Interviewer: This site mixes greasy, aromatic and charged surface. What chemical problem does that pose for a binder?

Designer: It has to do several things at once. The target, a phage-derived Gp49-like protein from Bacteroidota, offers a strand whose backbone can pair with a binder loop, nonpolar side chains beside it, an exposed tryptophan, and helices rich in acids. Greasy contacts must fit without stranding charges. Everything here, shapes and rankings alike, is computed; nobody has measured binding.

Interviewer: Here are the two chains, each numbered sequentially, so the nanobody's numbers follow no antibody scheme.
Target: MNESSDVRKVIIFGEHFWEFYNAQTPKIKERINWTIKLIKTVERVPTKYLKNITGTTLYEMRMISGTNIYRIFCFFDKGKLVVVLNGFQKKSQKTPKNEIKLAEKLQKQYYDEQN
Starting nanobody: DVQLVESGGGLVQPGGSLRLSCAASGRTSRKYYTGWFRQAPGKEREFVVAIVYHGNASDAVSLEGRFTISRDNAKNTVYLQINSLRPEDTAVYYCASSRYYAMNDGDRWRLADYWGQGTLVTVSS

Backbone model:
């Protein structure tokens, strides 16, 4: 996509994403930025990069650098608005329960604030 | 809920420096961003840089190495240090606070749940 107009808005809610992001190397930050750009500009994002978490309304952004696996939780608000919540490095094949619980807490806080 | 008051503007010579202050009163939150915007005569308001209250969100795109944002949590104050001032930096500088940070360039200035009244910076040769 050489001449992009954004197909989605992406916002960061709260500080947890930034705590994760700022702890990463420049190479990993670049990977995260690229994935966010993909979400902003590509109408149908492949599940390699963005996938629903089964049984929830949450999605995970998916990134790999070498053998290191990274996940960023987000959700869709009103279709084309993506709300980014928290991120972590995946240490095992299973997603940590505490990161999912944090994302759900942040999602609730997001919606509570709007009312 | 949050009141923002800018200060520190004034008349400076090219090459000079200024530090702008954005003092917040009322309730602040770990989820609120504080950002700086500016509006030059005849131009639209533009985003300069932002910081999250307890984190380090920064937009290096607008900095070009001359603008540095910082904060003093004890005073509920965010600072914008502007170095190597140029005539094109002449503008009214506004601080703003928002619950979220937009990653789309066109929406970044939508930080504005709350705005200050602005402080004028004039750079004259």
């Amino acid at each position: 996509m050489n001449e992009s107009s954004d197909v989605r808005k992406v916002i960061i809610f709260g500080e947890h994403f930034w705590e994760f992001y700022n702890a990463q190397t420049p190479k990993i930050k670049e990977r995260i930025n690229w994935t966010i750009k993909l979400i902003k500009t590509v109408e149908r994002v492949p599940t390699k990069y963005l996938k629903n978490i089964t049984g929830t309304t949450l999605y995970e952004m998916r990134m790999i650098s070498g053998t290191n696996i990274y996940r960023i939780f987000c959700f869709f608000d009103k279709g084309k608005l993506v709300v980014v919540l928290n991120g972590f490095q995946k240490k095992s094949q299973k997603t940590p329960k505490n990161e999912i619980k944090l994302a759900e807490k942040l999602q609730k806080q997001y919606y509570d604030e709007q009312n | 809920d949050v009141q923002l008051v800018e200060s520190g503007g004034g008349l400076v010579q090219p090459g000079g420096s200024l530090r702008l202050s954005c003092a917040a009163s009322g309730r602040t939150s770990r989820k609120y961003y504080t950002g700086w915007f500016r509006q030059a005569p005849g131009k639209e308001r533009e985003f300069v840089v932002a910081i999250v209250y307890h984190g380090n969100a920064s937009d290096a795109v607008s900095l070009e190495g001359r603008f540095t944002i910082s904060r003093d949590n004890a005073k509920n104050t965010v600072y914008l240090q502007i170095n190597s001032l140029r005539p094109e930096d002449t503008a009214v500088y506004y601080c703003a606070s928002s619950r979220y940070y937009a990653m789309n360039d066109g929406d970044r200035w939508r930080l504005a749940d709350y705005w200050g009244q602005g402080t004028l910076v004039t750079v004259s040769s």

Designer: In the starting model, the binder's CDR3 does most of the work. Its Y101 and M103 pair backbone to backbone with target I12 and V10, and its N104 bonds to D6. From CDR1, binder K31 and Y33 reach G14, Q109 and W18.

Interviewer: Is binding to the target worse or better with K31N+H54K+M103W?

Designer: Neither; the predicted ranking is about the same, so the parent stays. In CDR1, N31 loses K31's contacts with target F13, G14 and Q109, though neighboring Y32 picks up G14 and Q109. In CDR2, H54 only grazes E15, and K54 finds nothing steady. In CDR3, W103 keeps M103's strand pairing and also reaches F17, Y21 and N33. Gains and losses may simply cancel.

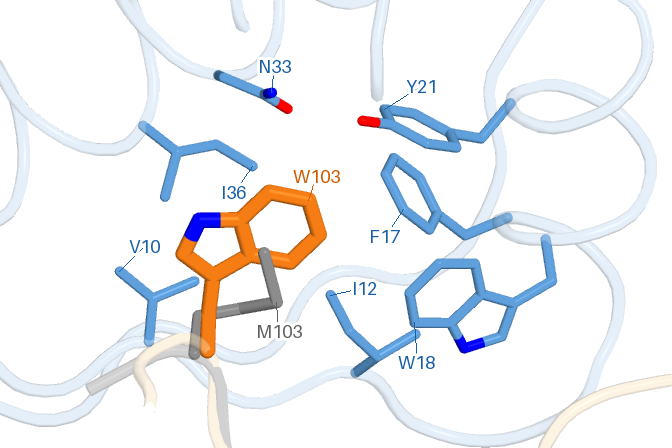
M103W in close-up, with the old side chain gray, the new one orange, and target residues V10, I12, F17, W18, Y21, N33 and I36 blue. Dashes in these pictures mark polar contacts in a single prediction; the text counts only contacts that most of the models share.

Interviewer: Suppose Y100V were introduced into the binder. What would happen to its binding?

Designer: It would likely improve, and Y100V joins the parent. This CDR3 side chain touches target I11 before and after. Valine is smaller and wholly nonpolar, which probably suits an isoleucine neighbor. Binder V52 also gains contact with W18.

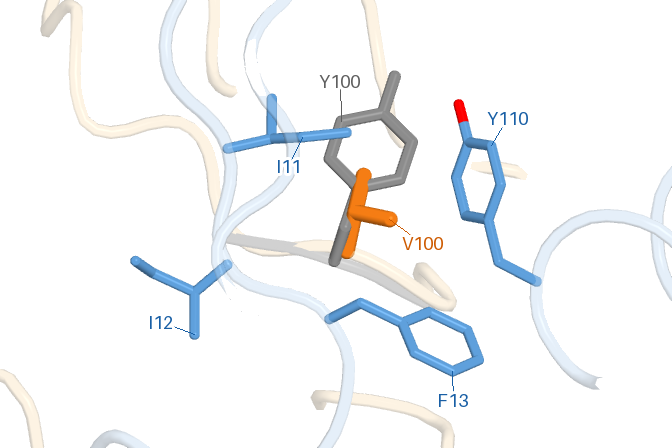
Y100V beside target residues I11, I12, F13 and Y110.

Interviewer: Would you expect D59S+M103Y+G106H to loosen this binder's hold on the target?

Designer: Yes, by a large margin in the predictions, so the parent stands. The model no longer settles on where the binder sits, so there are no new contacts to read. In the parent, D59 in CDR2 has no steady partner and G106 in CDR3 merely grazes E3, while M103 sits among V10, I12, W18 and I36. Disturbing M103 is a plausible cause, but the three substitutions can't be separated.

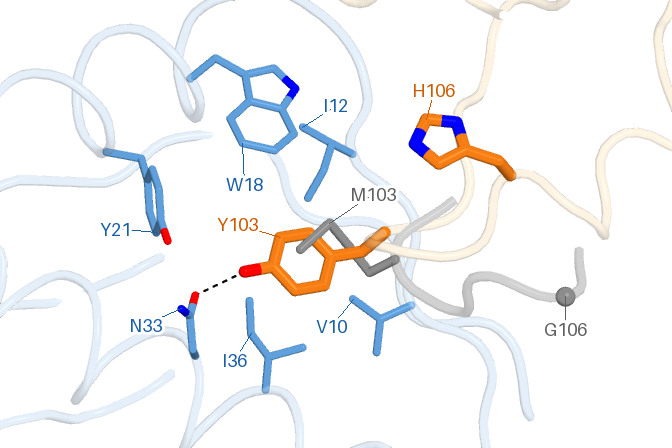
M103Y and G106H, with target residues V10, I12, W18, Y21, N33 and I36.

Interviewer: Would you please tell me where the S58D variant stands relative to the parent in terms of binding the target?

Designer: Far behind it, by prediction, so S58 stays. This CDR2 serine only skims target N22, and D58 has no steady contact. Binder Y101 loses its packing against I12, while Y53 gains E15. An added negative charge near the acidic helix may be unwelcome, but these small shifts don't fully explain so large a drop.

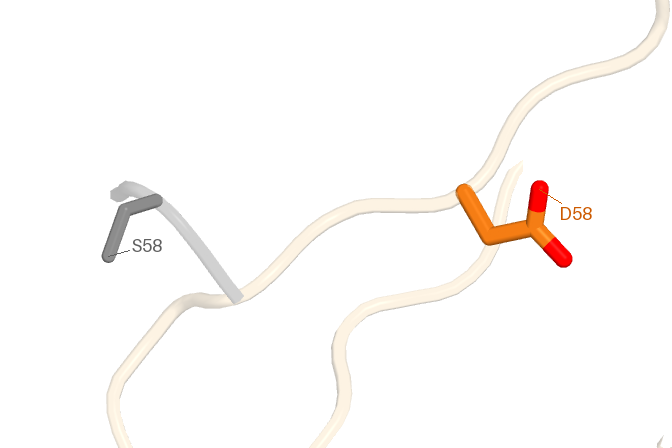
S58D, with the old binder laid onto the new pose and no target residue close enough to draw.

Interviewer: Does the Y101F+M103W+N104G variant represent an improvement in binding to the target?

Designer: No, a predicted regression, and the parent is kept. All three lie in CDR3. F101 keeps Y101's backbone pairing with I12 and its contact with W18; W103 again spreads to F17, Y21 and N33. The visible loss is at 104: asparagine's side chain bonds to D6 and to the backbone of R8 and V10, and glycine has no side chain to do so. That is the likeliest weakness, though not an isolated one.

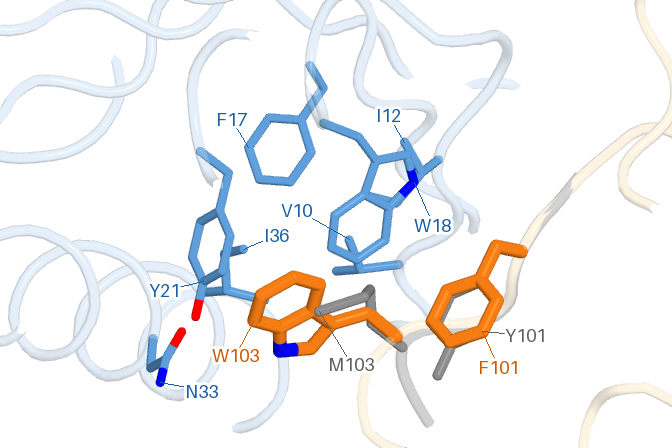
M103W and Y101F, with target residues V10, I12, F17, W18, Y21, N33 and I36.

Interviewer: Is binding to the target worse or better with Y53K+N56S+A57I?

Designer: Better, the model predicts, and all three CDR2 substitutions enter the parent. None of the old side chains has a steady contact there. Now S56 hydrogen-bonds to target N22, K53 comes within reach of E15, and binder D59 touches W18. I57 has no steady contact yet. Lysine's charge suits an acidic neighbor, but the gain belongs to the trio.

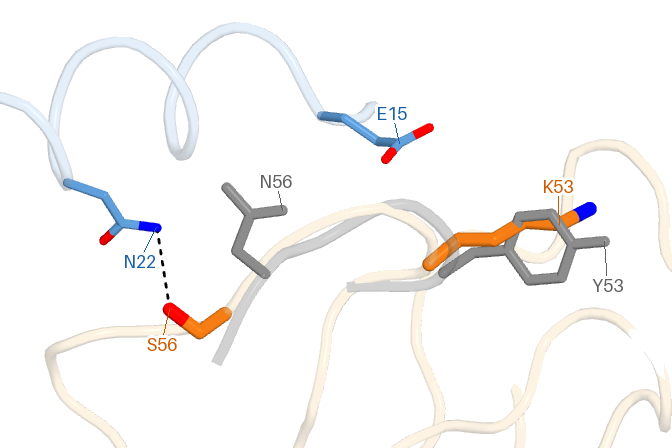
N56S and Y53K, with the old binder laid onto the new pose, near target residues E15 and N22.

Interviewer: Suppose S58T+N104I+D107V were introduced into the binder. What would happen to its binding?

Designer: It would probably weaken a great deal, so the parent remains. The binder adopts a different pose, in which T58 pairs backbone to backbone with I12 and touches W18. In CDR3, I104 trades N104's hydrogen bonds for contact with I11, and V107 gives up D107's salt bridge with target K9. Losing that polar network probably hurts, though no single substitution can be blamed.

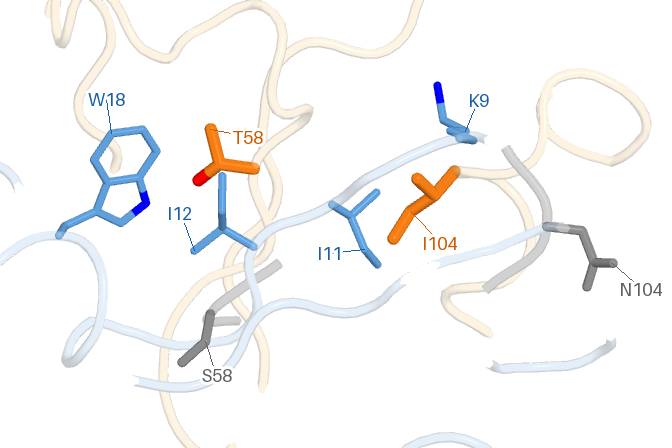
N104I and S58T, with the old binder laid onto the new pose, near target residues K9, I11, I12 and W18.

Interviewer: Would you expect G55V+S56G to loosen this binder's hold on the target?

Designer: No, the predicted hold tightens, and both CDR2 substitutions are carried forward. V55 now rests against target W18 and E19, where G55 had no steady contact. G56 still reaches N22, but through its backbone rather than a side chain. Binder K31 gains F13, G14 and a salt bridge with E15, while V52 and D59 leave W18 and V100 leaves F13. New nonpolar contact at W18 may help, but the pair is untested separately.

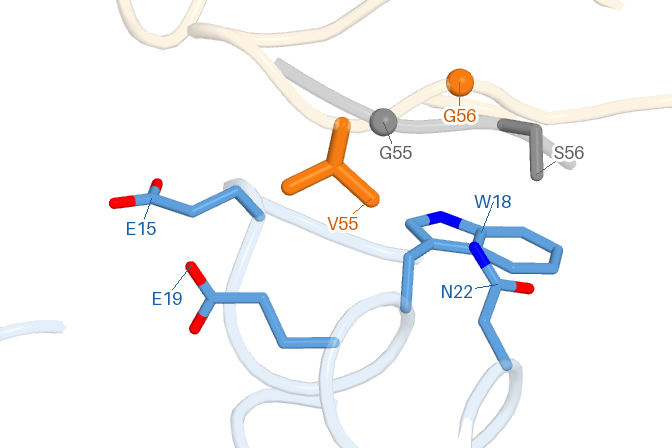
G55V and S56G, with target residues E15, W18, E19 and N22.

Interviewer: Would you please tell me where the K31I+R99T+M103D variant stands relative to the parent in terms of binding the target?

Designer: Far behind, in the computed ranking, and the parent is unchanged. No reliable placement emerges. The parent's K31 pairs with E15, its R99 in CDR3 bonds to the backbone of Y110 and lies along E113 and Q114, and its M103 sits in a largely nonpolar patch. Aspartate's charge looks ill suited to that patch, but all three positions lose something.

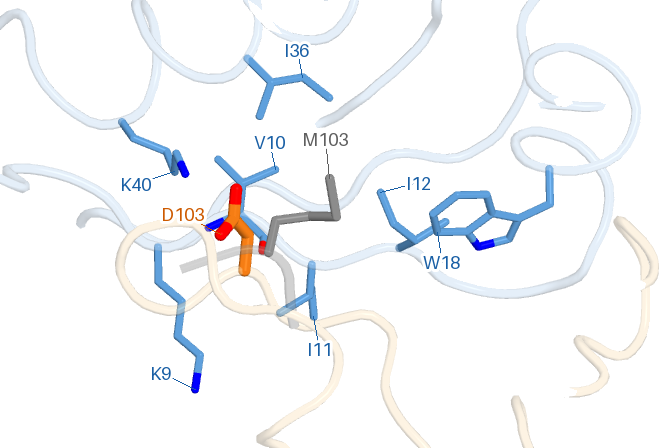
M103D, laid onto the earlier design's pose, with target residues K9, V10, I11, I12, W18, I36 and K40.

Interviewer: Does the V52Q+R99Y variant represent an improvement in binding to the target?

Designer: No, a large predicted regression; the parent holds. The pose shifts. Q52 loses V52's contacts with G14 and E15 in the target. Y99 meets F13 and E113 but gives up R99's bond to the backbone of Y110. Binder K31 and K53 both lose E15. Fewer charge pairings may explain part of it; the two substitutions' shares are unknown.

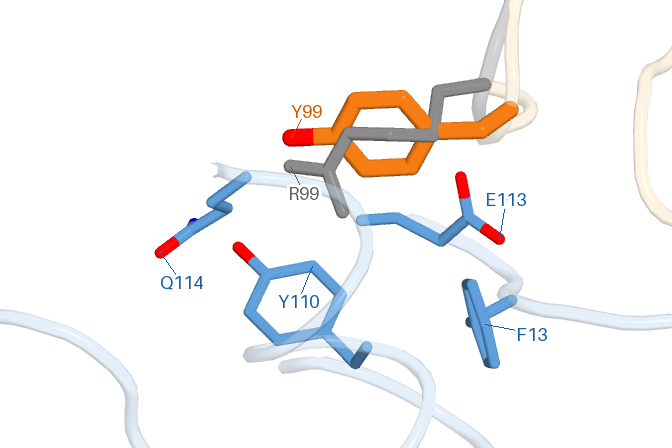
R99Y, with target residues F13, Y110, E113 and Q114.

Interviewer: Is binding to the target worse or better with G56F+R99W+A102V?

Designer: Much worse, by prediction, so nothing carries over. F56 retains the backbone bond to N22, and V102 in CDR3 gains firmer contact with K9 and I11. W99 touches F13, Y110, E113 and Q114 but loses arginine's hydrogen bond. Binder K31 swaps E15 for E113 and leaves F13 and G14. More contact area evidently doesn't make up for the disruption, whichever substitution causes it.

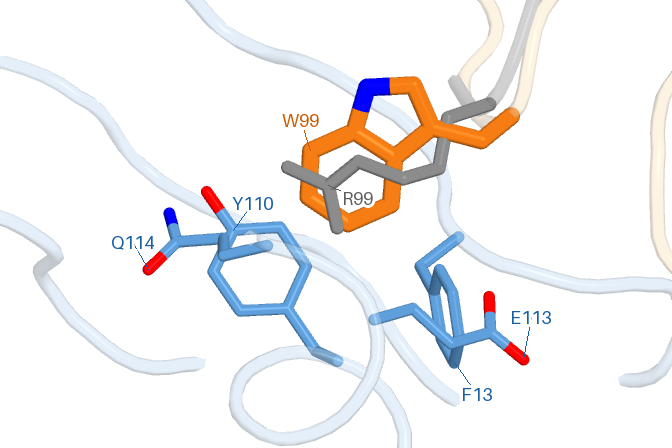
R99W, with target residues F13, Y110, E113 and Q114.

Interviewer: Suppose I57D were introduced into the binder. What would happen to its binding?

Designer: It would probably weaken severely, and I57 stays. In the current parent, this CDR2 isoleucine lies against target W18; D57 touches nothing steadily. K31 also loses F13 and G14, although V52 gains W18 and V100 gains F13. The likely reason is that a charged side chain replaces a nonpolar one beside an aromatic ring.

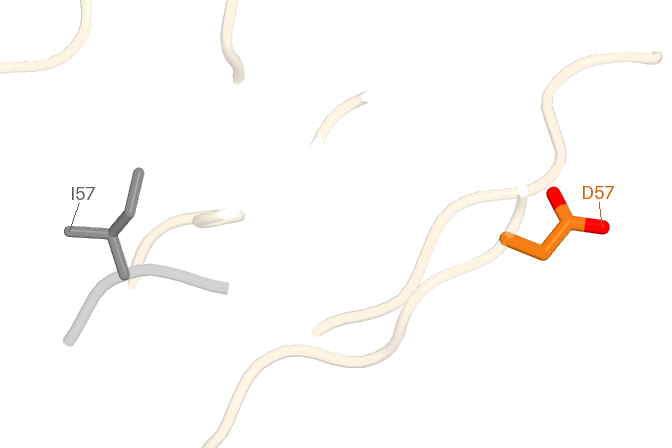
I57D, with the old binder laid onto the new pose and no target residue close enough to draw.

Interviewer: Would you expect R27K+V55F+N104T to loosen this binder's hold on the target?

Designer: Yes, greatly, according to the model, so the parent stays. It can't place this variant reliably. R27 in CDR1 has no steady contact to lose, whereas V55 touches W18 and E19, and N104 bonds to D6 and the strand backbone. Either of those two could matter; the prediction doesn't say which.

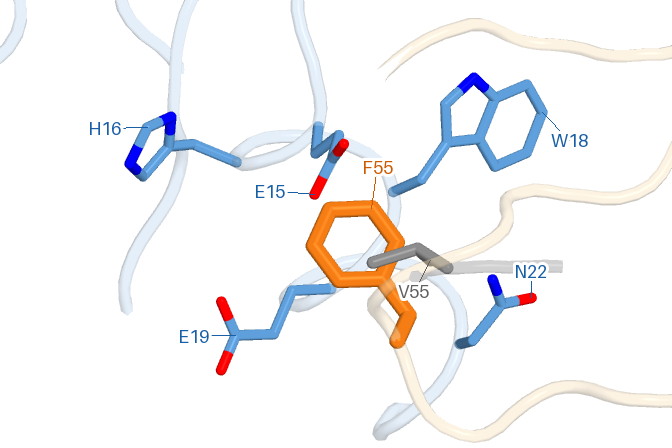
V55F, with target residues E15, H16, W18, E19 and N22.

Interviewer: Would you please tell me where the Y32K+V55Y variant stands relative to the parent in terms of binding the target?

Designer: About level with it, by prediction, so the parent is kept. Position 32 has no steady contact either way. Y55 holds W18 and E19 and adds N22, while V52 gains W18 and V100 gains F13. Against that, K31 loses F13, G14 and E15. The exchange seems roughly even, and an aromatic at 55 looks tolerable here.

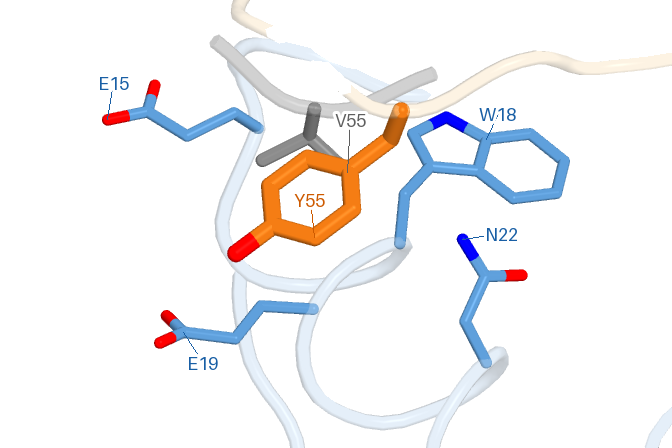
V55Y, with target residues E15, W18, E19 and N22.

Interviewer: Does the R27K+Y33I+V52L variant represent an improvement in binding to the target?

Designer: No, a large regression is predicted, and the parent stands. The binder lands in a different pose. The parent's Y33 bonds to the backbone of I12 and G14 and to W18, which it also packs against; I33 does none of this. L52 moves to E113 and Q114. Isoleucine can't replace tyrosine's hydrogen bonds, a probable factor among three substitutions.

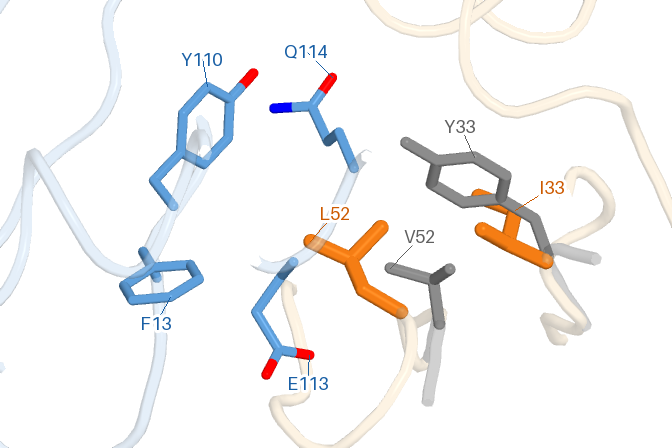
V52L and Y33I, with the old binder laid onto the new pose, near target residues F13, Y110, E113 and Q114.

Interviewer: Is binding to the target worse or better with R30S?

Designer: Neither; it is predicted to be about unchanged, and the parent keeps R30. This CDR1 side chain has no steady target contact before or after, which fits the flat result. Binder D105 does come near E3, a like charge, without visible cost.

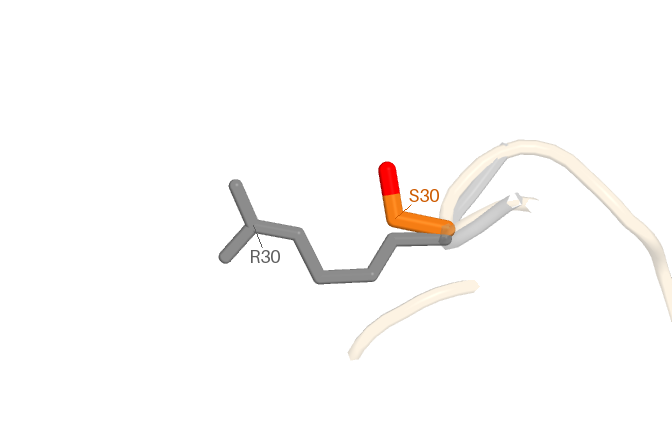
R30S, with no target residue close enough to draw.

Interviewer: Suppose I57S were introduced into the binder. What would happen to its binding?

Designer: It would probably weaken severely, so I57 remains. S57, like D57, loses W18. K31 also drops F13, G14 and E15. Serine is uncharged, so charge alone can't be the issue at 57; the loss of a nonpolar side chain beside tryptophan fits both variants.

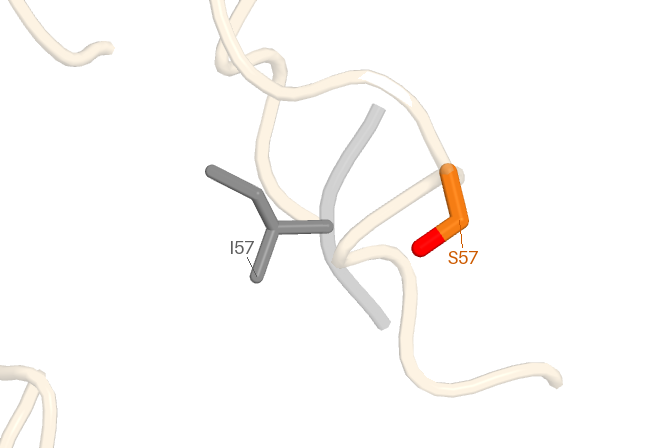
I57S, with the old binder laid onto the new pose and no target residue close enough to draw.

Interviewer: Would you expect K31N to loosen this binder's hold on the target?

Designer: Yes, the predicted hold loosens, and K31 is retained. N31 loses F13, G14 and the salt bridge with E15, and binder R99 lets go of Q114. Asparagine is shorter and uncharged, so it can't replace lysine's pairing with an acid. In the starting background, K31N came with two other substitutions and a level result.

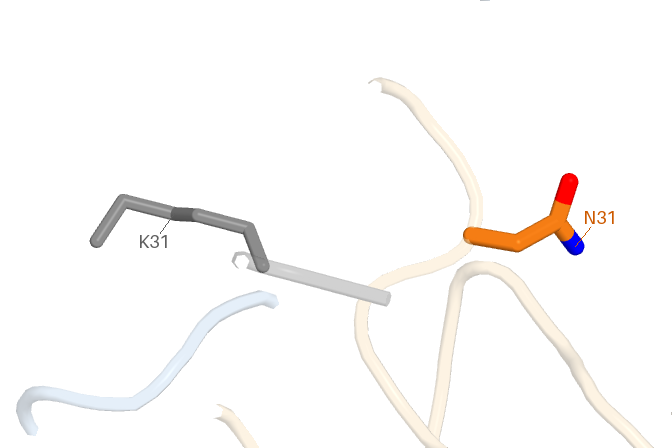
K31N, with the old binder laid onto the new pose and no target residue close enough to draw.

Interviewer: Would you please tell me where the S29K+V55M+I57M variant stands relative to the parent in terms of binding the target?

Designer: Behind it, by prediction, so the parent is unchanged. M55 keeps W18 and E19 and adds N22, M57 keeps W18, and K53 gains a salt bridge with E19. K29 loses S29's faint touch on E113, and K31 again loses F13, G14 and E15. That last loss may outweigh the gains, but the contacts don't settle it.

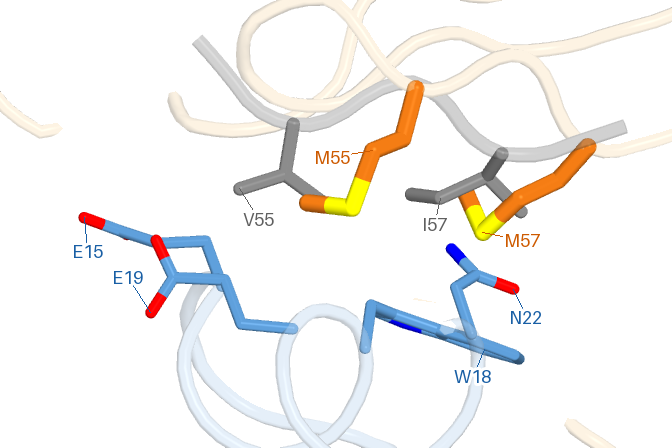
V55M and I57M, with target residues E15, W18, E19 and N22.

Interviewer: Which design ends up as the overall best?

Designer: The parent carrying Y53K+G55V+N56G+A57I+Y100V, predicted to be far better than the start.
Best nanobody: DVQLVESGGGLVQPGGSLRLSCAASGRTSRKYYTGWFRQAPGKEREFVVAIVKHVGISDAVSLEGRFTISRDNAKNTVYLQINSLRPEDTAVYYCASSRVYAMNDGDRWRLADYWGQGTLVTVSS

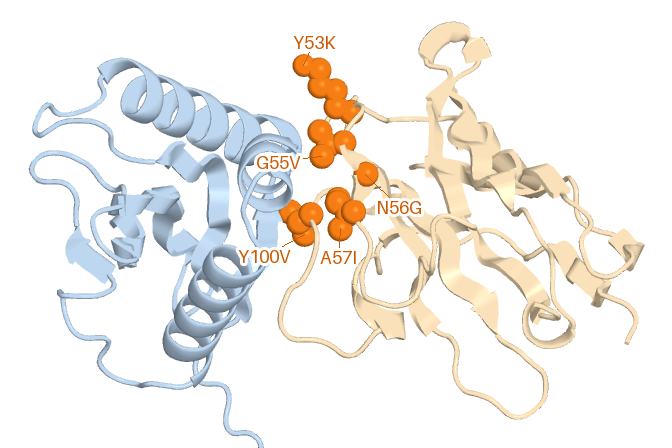
The whole final complex, with the target pale blue, the binder pale orange, and side chains that differ from the start shown as orange spheres.

Interviewer: So what does this target want from a binder?

Designer: The predictions favor a CDR3 that pairs with the target strand through the backbones of Y101 and M103. Methionine suits the nonpolar patch at 103; tryptophan fits there too but brings no predicted gain in either combination tried. Keep N104 for its hydrogen bonds, and a small nonpolar side chain at 100, beside I11.

Against W18, they favor a nonpolar side chain at 57, with isoleucine the best tried; aspartate and serine each fail there alone. Valine works at 55, and tyrosine may. Y33 adds hydrogen bonds to the same region.

Charge should complement the target: lysines at 31 and 53 face E15, R99 lies by E113, and D105 meets K9. Avoid an acid at 58. Variants altering 33, 52, 99 or 104 all rank lower, but always with other substitutions, so those positions deserve caution rather than certainty. Position 30 looks free to vary.